Scientist: What is the target?

Colleague: An 8-oxo-dGTP diphosphatase from a Deltaproteobacteria bacterium, possibly just one domain of it. The site spans several strands and the neighbouring helices and loops.

Scientist: The target's sequence is MKTLVVTAGLIRDGSQRVLLAKRSEGRFKGCWEFPGGKLEEDESPEDCLRRELREELGVEVTVEGIEEAVWMPYGEFNLLLLLYRCELKAGEPRPLGCDGVRWFRPEELEGLEMPPADVEVARRLRNRWASAAG

The starting 80-residue minibinder is GEREALEALLEELIEEVEPEDKRQILKVVLSLVKNEDFDKALKVLKMFKPSVSDEEELKKRIENVIDMVEEIIEERRRAR

Colleague: All structures and binding changes here are computed, not measured. Each variant edits the incumbent, the best design so far, and replaces it only if predicted to bind better. Edited residues are the binder's; their contacts are the target's.

Scientist: The start has no reliable pose, so no contacts can be assigned. Do Asp21Tyr and Lys27Arg, in helix 2, retain, exceed or fall short of its predicted binding?

Colleague: They fall short. The pose stays uncertain, so contacts offer no explanation.

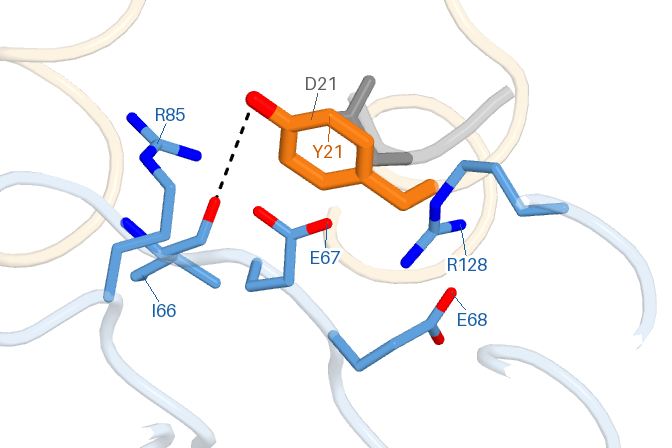
Asp21Tyr near target Ile66, Glu67 and Glu68, with the old binder laid onto the new pose (old side chain gray, new orange, target blue). In every panel, a dashed line is a polar contact in that particular model; the text counts only contacts that most of the models share.

Scientist: Would Lys40Gln and Met47Tyr, in helix 3 and also without assigned contacts, raise or lower predicted binding?

Colleague: Raise it greatly, giving a new incumbent. Gln40 lies against Ile66 and Glu68 and hydrogen-bonds to the backbone of Glu67 and Ala69. Tyr47 rests on Val70 and Trp71, hydrogen-bonding to Arg124 and the Ala69 backbone. Together they seem to anchor the helix along a strand.

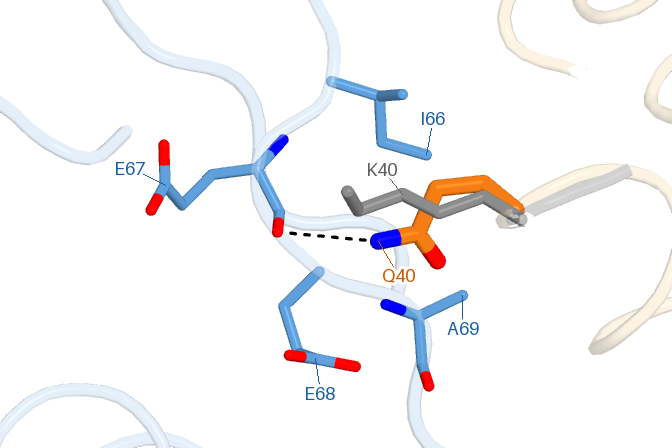
Lys40Gln with target Ile66, Glu67, Glu68 and Ala69.

Scientist: Glu20 sits against the like-charged Glu41, and Tyr47 has those two hydrogen bonds. Do Glu20Gln and Tyr47Phe reduce predicted affinity?

Colleague: Yes, sharply, and the pose becomes uncertain. Phenylalanine lacks tyrosine's hydroxyl, a plausible cause, though Gln20 may contribute.

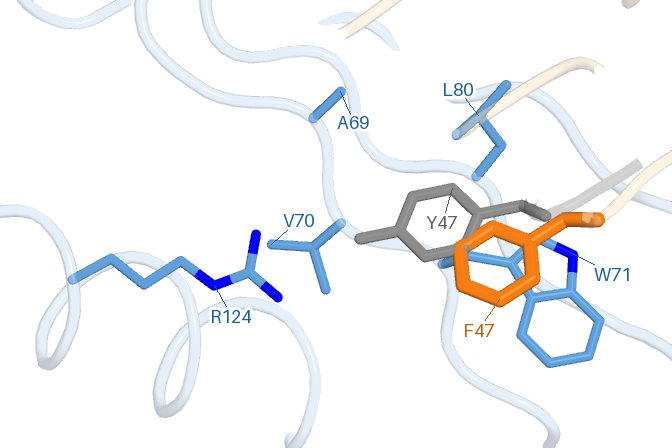
Tyr47Phe with target Ala69, Val70, Trp71 and Arg124.

Scientist: Asn35 grazes Glu46, while Tyr47 covers Val70 and Trp71. How does predicted binding compare with Asn35Arg and Tyr47Met?

Colleague: It falls far short. Arg35 gains a salt bridge to Glu46 and a hydrogen bond to the Glu64 backbone. Met47 touches Ala69 and Trp71 without hydrogen-bonding, and packing by Asp37, Gln40 and Lys43 diminishes. Those losses apparently outweigh the gains.

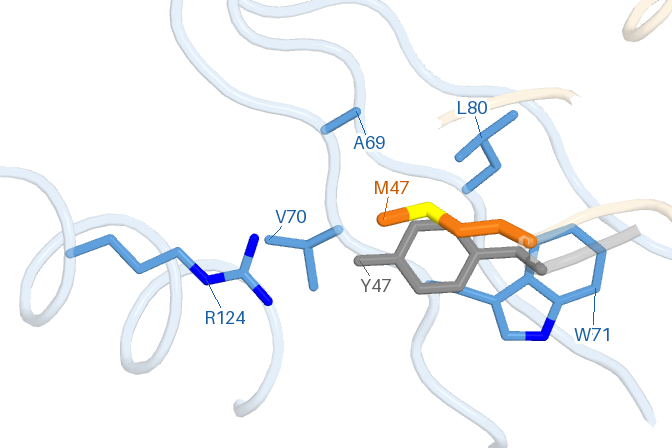
Tyr47Met with target Ala69, Val70, Trp71 and Arg124.

Scientist: Gln40 and Tyr47 both hydrogen-bond to the strand's backbone. Which way would Gln40Arg and Tyr47Trp be expected to move binding?

Colleague: Far down, most likely, with no dependable pose. Both replacements are larger and may fit the strand poorly.

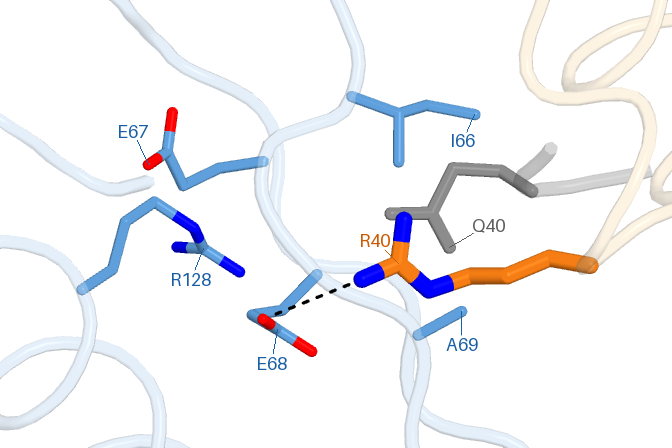
Gln40Arg with target Ile66, Glu67, Glu68 and Ala69.

Scientist: Gln40 also leans on Ile66 and Glu68, while Glu55, in a loop, has no steady contact. Are Gln40Met and Glu55Asp expected to cost affinity?

Colleague: No, predicted affinity rises greatly, and this becomes the incumbent. Met40 keeps the packing without the hydrogen bonds, and Asp55 has no lasting contact. Tyr47 now also touches Ala69 and Ser51 reaches Trp71, while Asp37 leaves Ile66 and Lys43 leaves Ala69. Methionine's nonpolar chain may suit Ile66 better, though its effect isn't isolated.

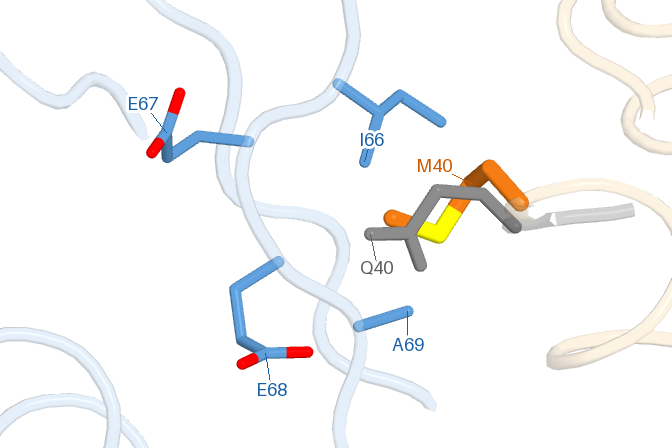
Gln40Met with target Ile66, Glu67, Glu68 and Ala69.

Scientist: Lys22 brushes Met1, and Leu32 rests on Ile66. Do Lys22Arg and Leu32Lys match, beat or trail the incumbent?

Colleague: They trail far behind in predicted binding. Arg22 makes no steady contact. Lys32 still meets Ile66, but placing a charge beside that hydrophobic side chain is probably costly.

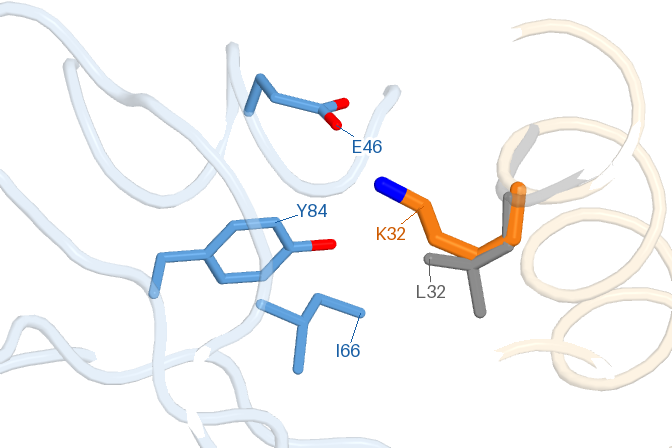
Leu32Lys with target Glu46, Ile66 and Tyr84.

Scientist: Glu20 lies against Glu41, and Ser51 against Trp71. Would Glu20Thr and Ser51Asn raise or lower predicted binding?

Colleague: Neither; it would likely stay about level, so the incumbent stands. Both keep their packing, Thr20 removes a charge repulsion, and Asn51 adds a hydrogen bond to Asn78. These peripheral contacts may count for little.

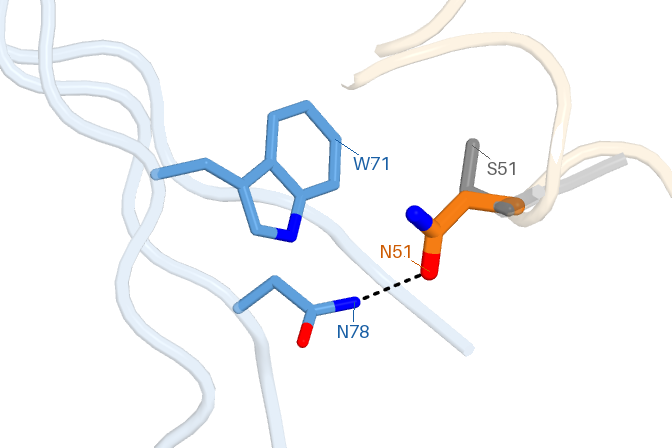
Ser51Asn with target Trp71 and Asn78.

Scientist: Gln24 touches Leu39 and hydrogen-bonds to its backbone, while Ser31 skims Glu46. Do Gln24Leu and Ser31Asn weaken modelled binding?

Colleague: No, it is predicted to strengthen, and both edits carry forward. Leu24 nestles against Val5, Leu39 and Glu41; Asn31 meets Pro45 and hydrogen-bonds to Glu46. Lys27 gains a hydrogen bond to the Glu41 backbone, Asn35 gains one to Glu46, and Asp37 returns to Ile66. Leucine suits those nonpolar neighbours, and the pair seems to seat helix 2 better.

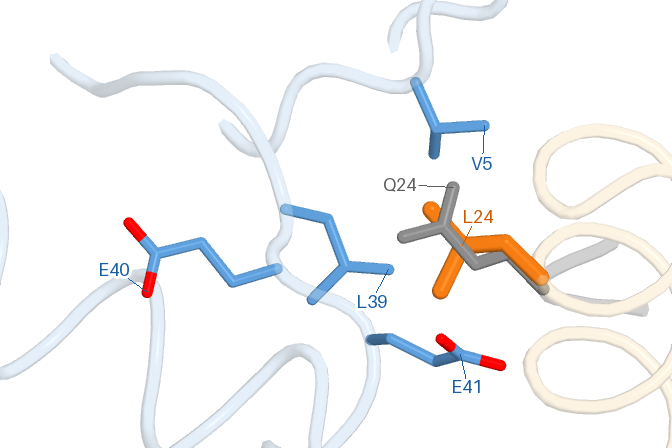
Gln24Leu with target Val5, Leu39, Glu40 and Glu41.

Scientist: Arg23 forms a salt bridge with Glu41, and Leu24 occupies the Val5 and Leu39 patch. Where do Arg23Gln and Leu24Tyr leave predicted binding?

Colleague: Far below the incumbent's, without a reliable pose. Glutamine cannot form the salt bridge, and tyrosine may be too bulky for the patch.

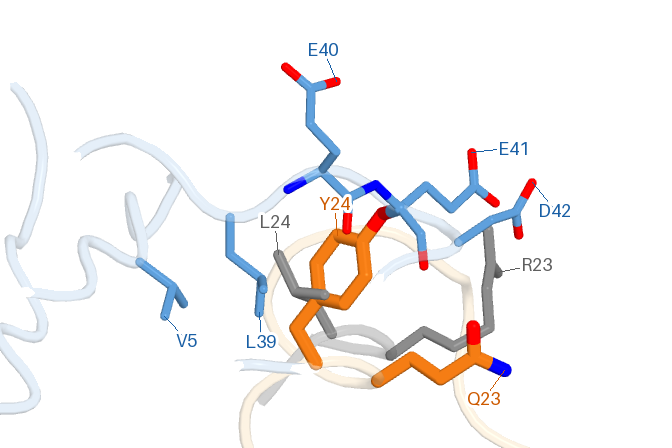
Leu24Tyr and Arg23Gln with target Val5, Leu39 and Glu41.

Scientist: Ile25 contacts Thr3, Trp71 and Leu80. Lys43 pairs with Glu68 but lies near the like-charged Arg124. Would Ile25Tyr and Lys43His help or hurt?

Colleague: Hurt badly, in the prediction, leaving the pose unresolved. Tyrosine could crowd isoleucine's neighbours, and the shorter, mostly neutral histidine is a poor partner for Glu68.

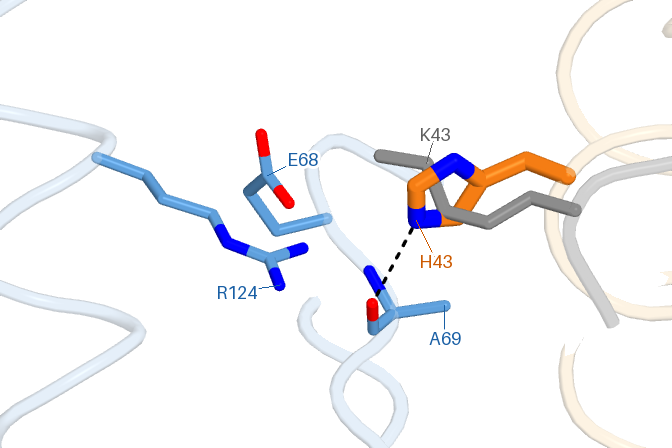
Lys43His with target Glu68, Ala69 and Arg124.

Scientist: Lys43 sits between those opposite charges, and Tyr47 spans Ala69 to Trp71. Are Lys43Glu and Tyr47Ile predicted to reduce affinity?

Colleague: Yes, modelled affinity decreases. Glu43 trades partners, pairing with Arg124 but facing repulsion from Glu68. Ile47 touches only Trp71, which Ile25 and Ser51 no longer contact. The reduced packing and missing hydrogen bonds probably matter.

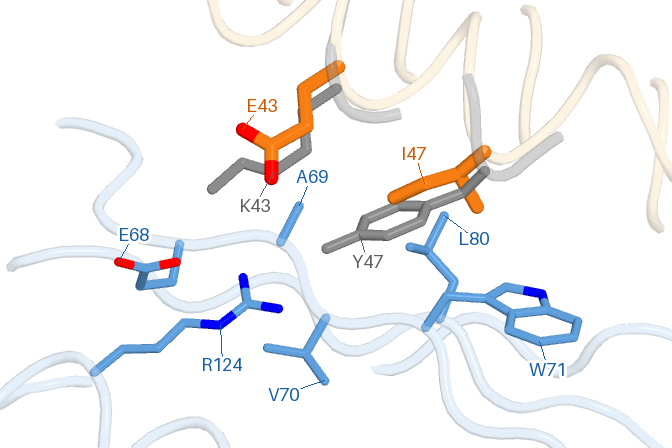
Tyr47Ile and Lys43Glu with target Glu68, Ala69, Trp71 and Arg124.

Scientist: Asn35 hydrogen-bonds to Glu46, and Tyr47 to Ala69 and Arg124. Do Asn35Leu and Tyr47Phe retain, exceed or fall short of the incumbent's predicted binding?

Colleague: They fall far short. Leu35 hardly reaches Glu46, and Phe47 keeps only packing on Ala69 and Trp71. Lys43 gains a hydrogen bond to the Ala69 backbone, but Leu24 loses Val5 and Asp37 loses Ile66. Nonpolar substitutes seem unable to make up for the lost hydrogen bonds.

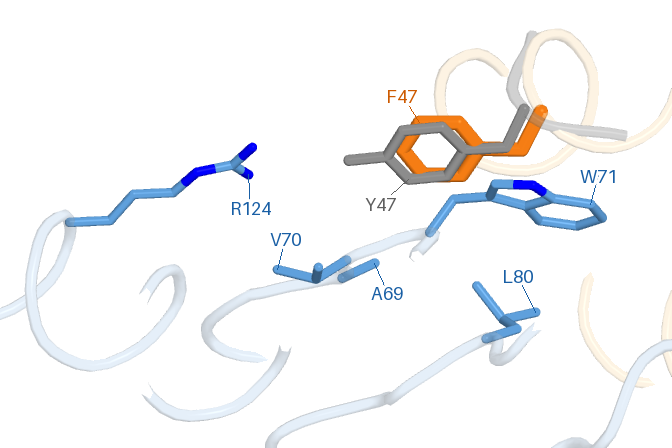
Tyr47Phe with target Ala69, Val70, Trp71 and Arg124.

Scientist: Glu20 is near Glu41, and Val28 presses on Leu82. Would Glu20Val and Val28Ala raise or lower computed binding?

Colleague: Lower it greatly. Val20 scarcely meets Glu41, Ala28 scarcely meets Leu82, and Leu24 slips off Val5. Since position 20 tolerated threonine in another pair, a hydrophobic gap at 28 is the likelier cause.

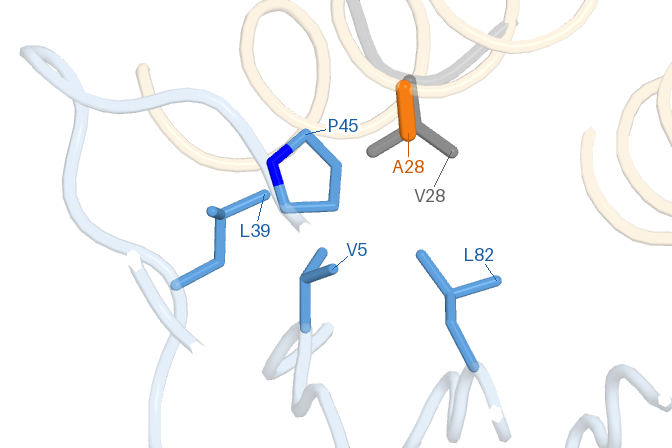
Val28Ala with target Val5, Leu39, Pro45 and Leu82.

Scientist: Asp21 touches Lys2 and hydrogen-bonds to the Thr3 backbone, while Leu24 contacts Val5, Leu39 and Glu41. Are Asp21Tyr and Leu24Phe expected to cost affinity?

Colleague: Yes, predicted affinity drops steeply, and no trustworthy pose remains. Either ring might crowd this end of the helix; both edits echo earlier unfavorable pairs.

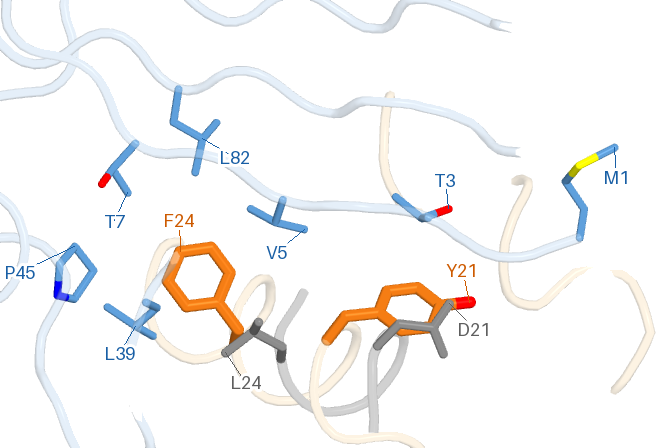
Leu24Phe and Asp21Tyr with target Thr3, Val5 and Leu39.

Scientist: Asn31 meets Pro45 and Glu46, and Tyr47 links the strand to Arg124. How do Asn31Leu and Tyr47Leu compare with the incumbent?

Colleague: They are predicted to bind far worse, with an uncertain pose. Leucine's side chain cannot hydrogen-bond, which probably costs polar contacts on both helices.

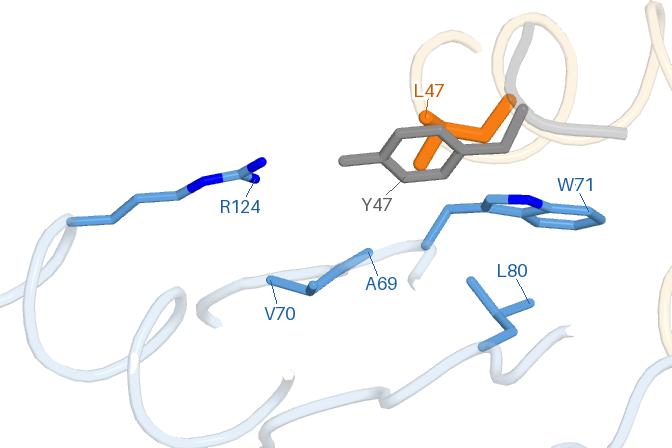
Tyr47Leu with target Ala69, Val70, Trp71 and Arg124.

Scientist: Arg23 pairs with Glu41, and Asn31 hydrogen-bonds to Glu46. Would Arg23Asn and Asn31Gln raise or lower predicted binding?

Colleague: Lower it greatly, most likely, again without a settled pose. Asparagine lacks arginine's charge and reach, while glutamine's extra carbon may misplace the amide at 31.

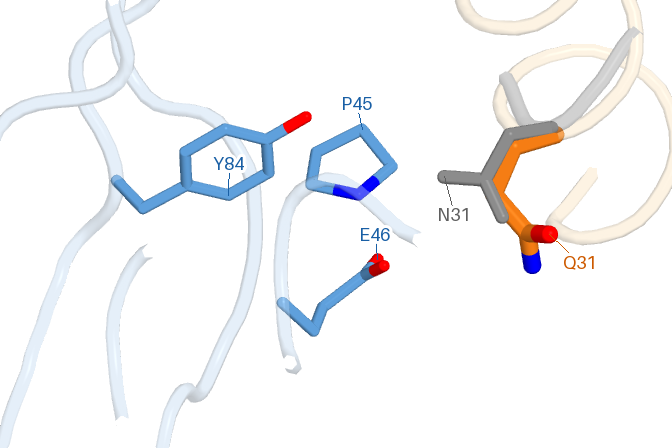
Asn31Gln near target Pro45, Glu46 and Tyr84, with the variant laid onto the earlier design's pose.

Scientist: Which design is best overall?

Colleague: The one carrying Gln24Leu, Ser31Asn, Lys40Met, Met47Tyr and Glu55Asp. It has a confidently modelled interface and is predicted to bind far better than the start.

Its sequence is GEREALEALLEELIEEVEPEDKRLILKVVLNLVKNEDFDMALKVLKYFKPSVSDDEELKKRIENVIDMVEEIIEERRRAR

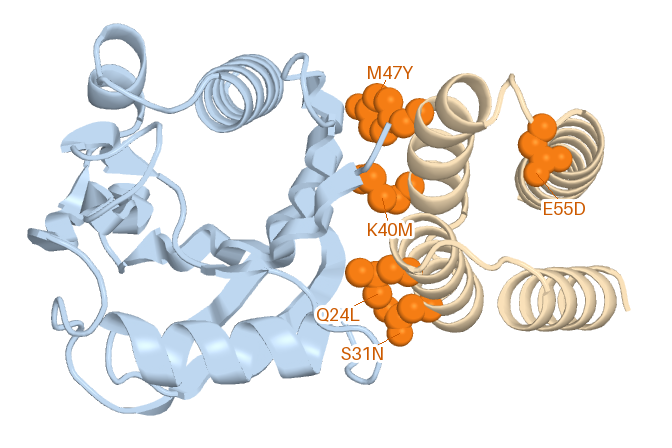
The final complex, with the target pale blue, the binder pale orange and side chains that differ from the start as orange spheres.

Scientist: What does this target want from a binder?

Colleague: The predictions favor two helices with nonpolar contacts flanked by polar ones. Helix 2 needs mid-sized aliphatic side chains: binder Leu24 on target Val5 and Leu39, Ile25 on Trp71 and Leu80, Val28 on Leu82, and Leu32 on Ile66. Around them, binder Arg23 and Lys27 pair with target Glu41, Asn31 and Asn35 hydrogen-bond to Glu46, and Asp21 bonds to the Thr3 backbone.

On helix 3, they favor binder Met40 over target Ile66, Lys43 beside Glu68, and especially Tyr47, which both packs on the strand and hydrogen-bonds to Ala69 and Arg124. Every variant replacing that tyrosine fares worse, while binder positions 20 and 51 look more tolerant.

They disfavor aromatic rings at 21, 24 and 25, shrinking 28, charging 32, and removing the charge at 23 or the hydrogen bonds at 31 and 35. Because all edits come in pairs, each single-position preference remains an inference.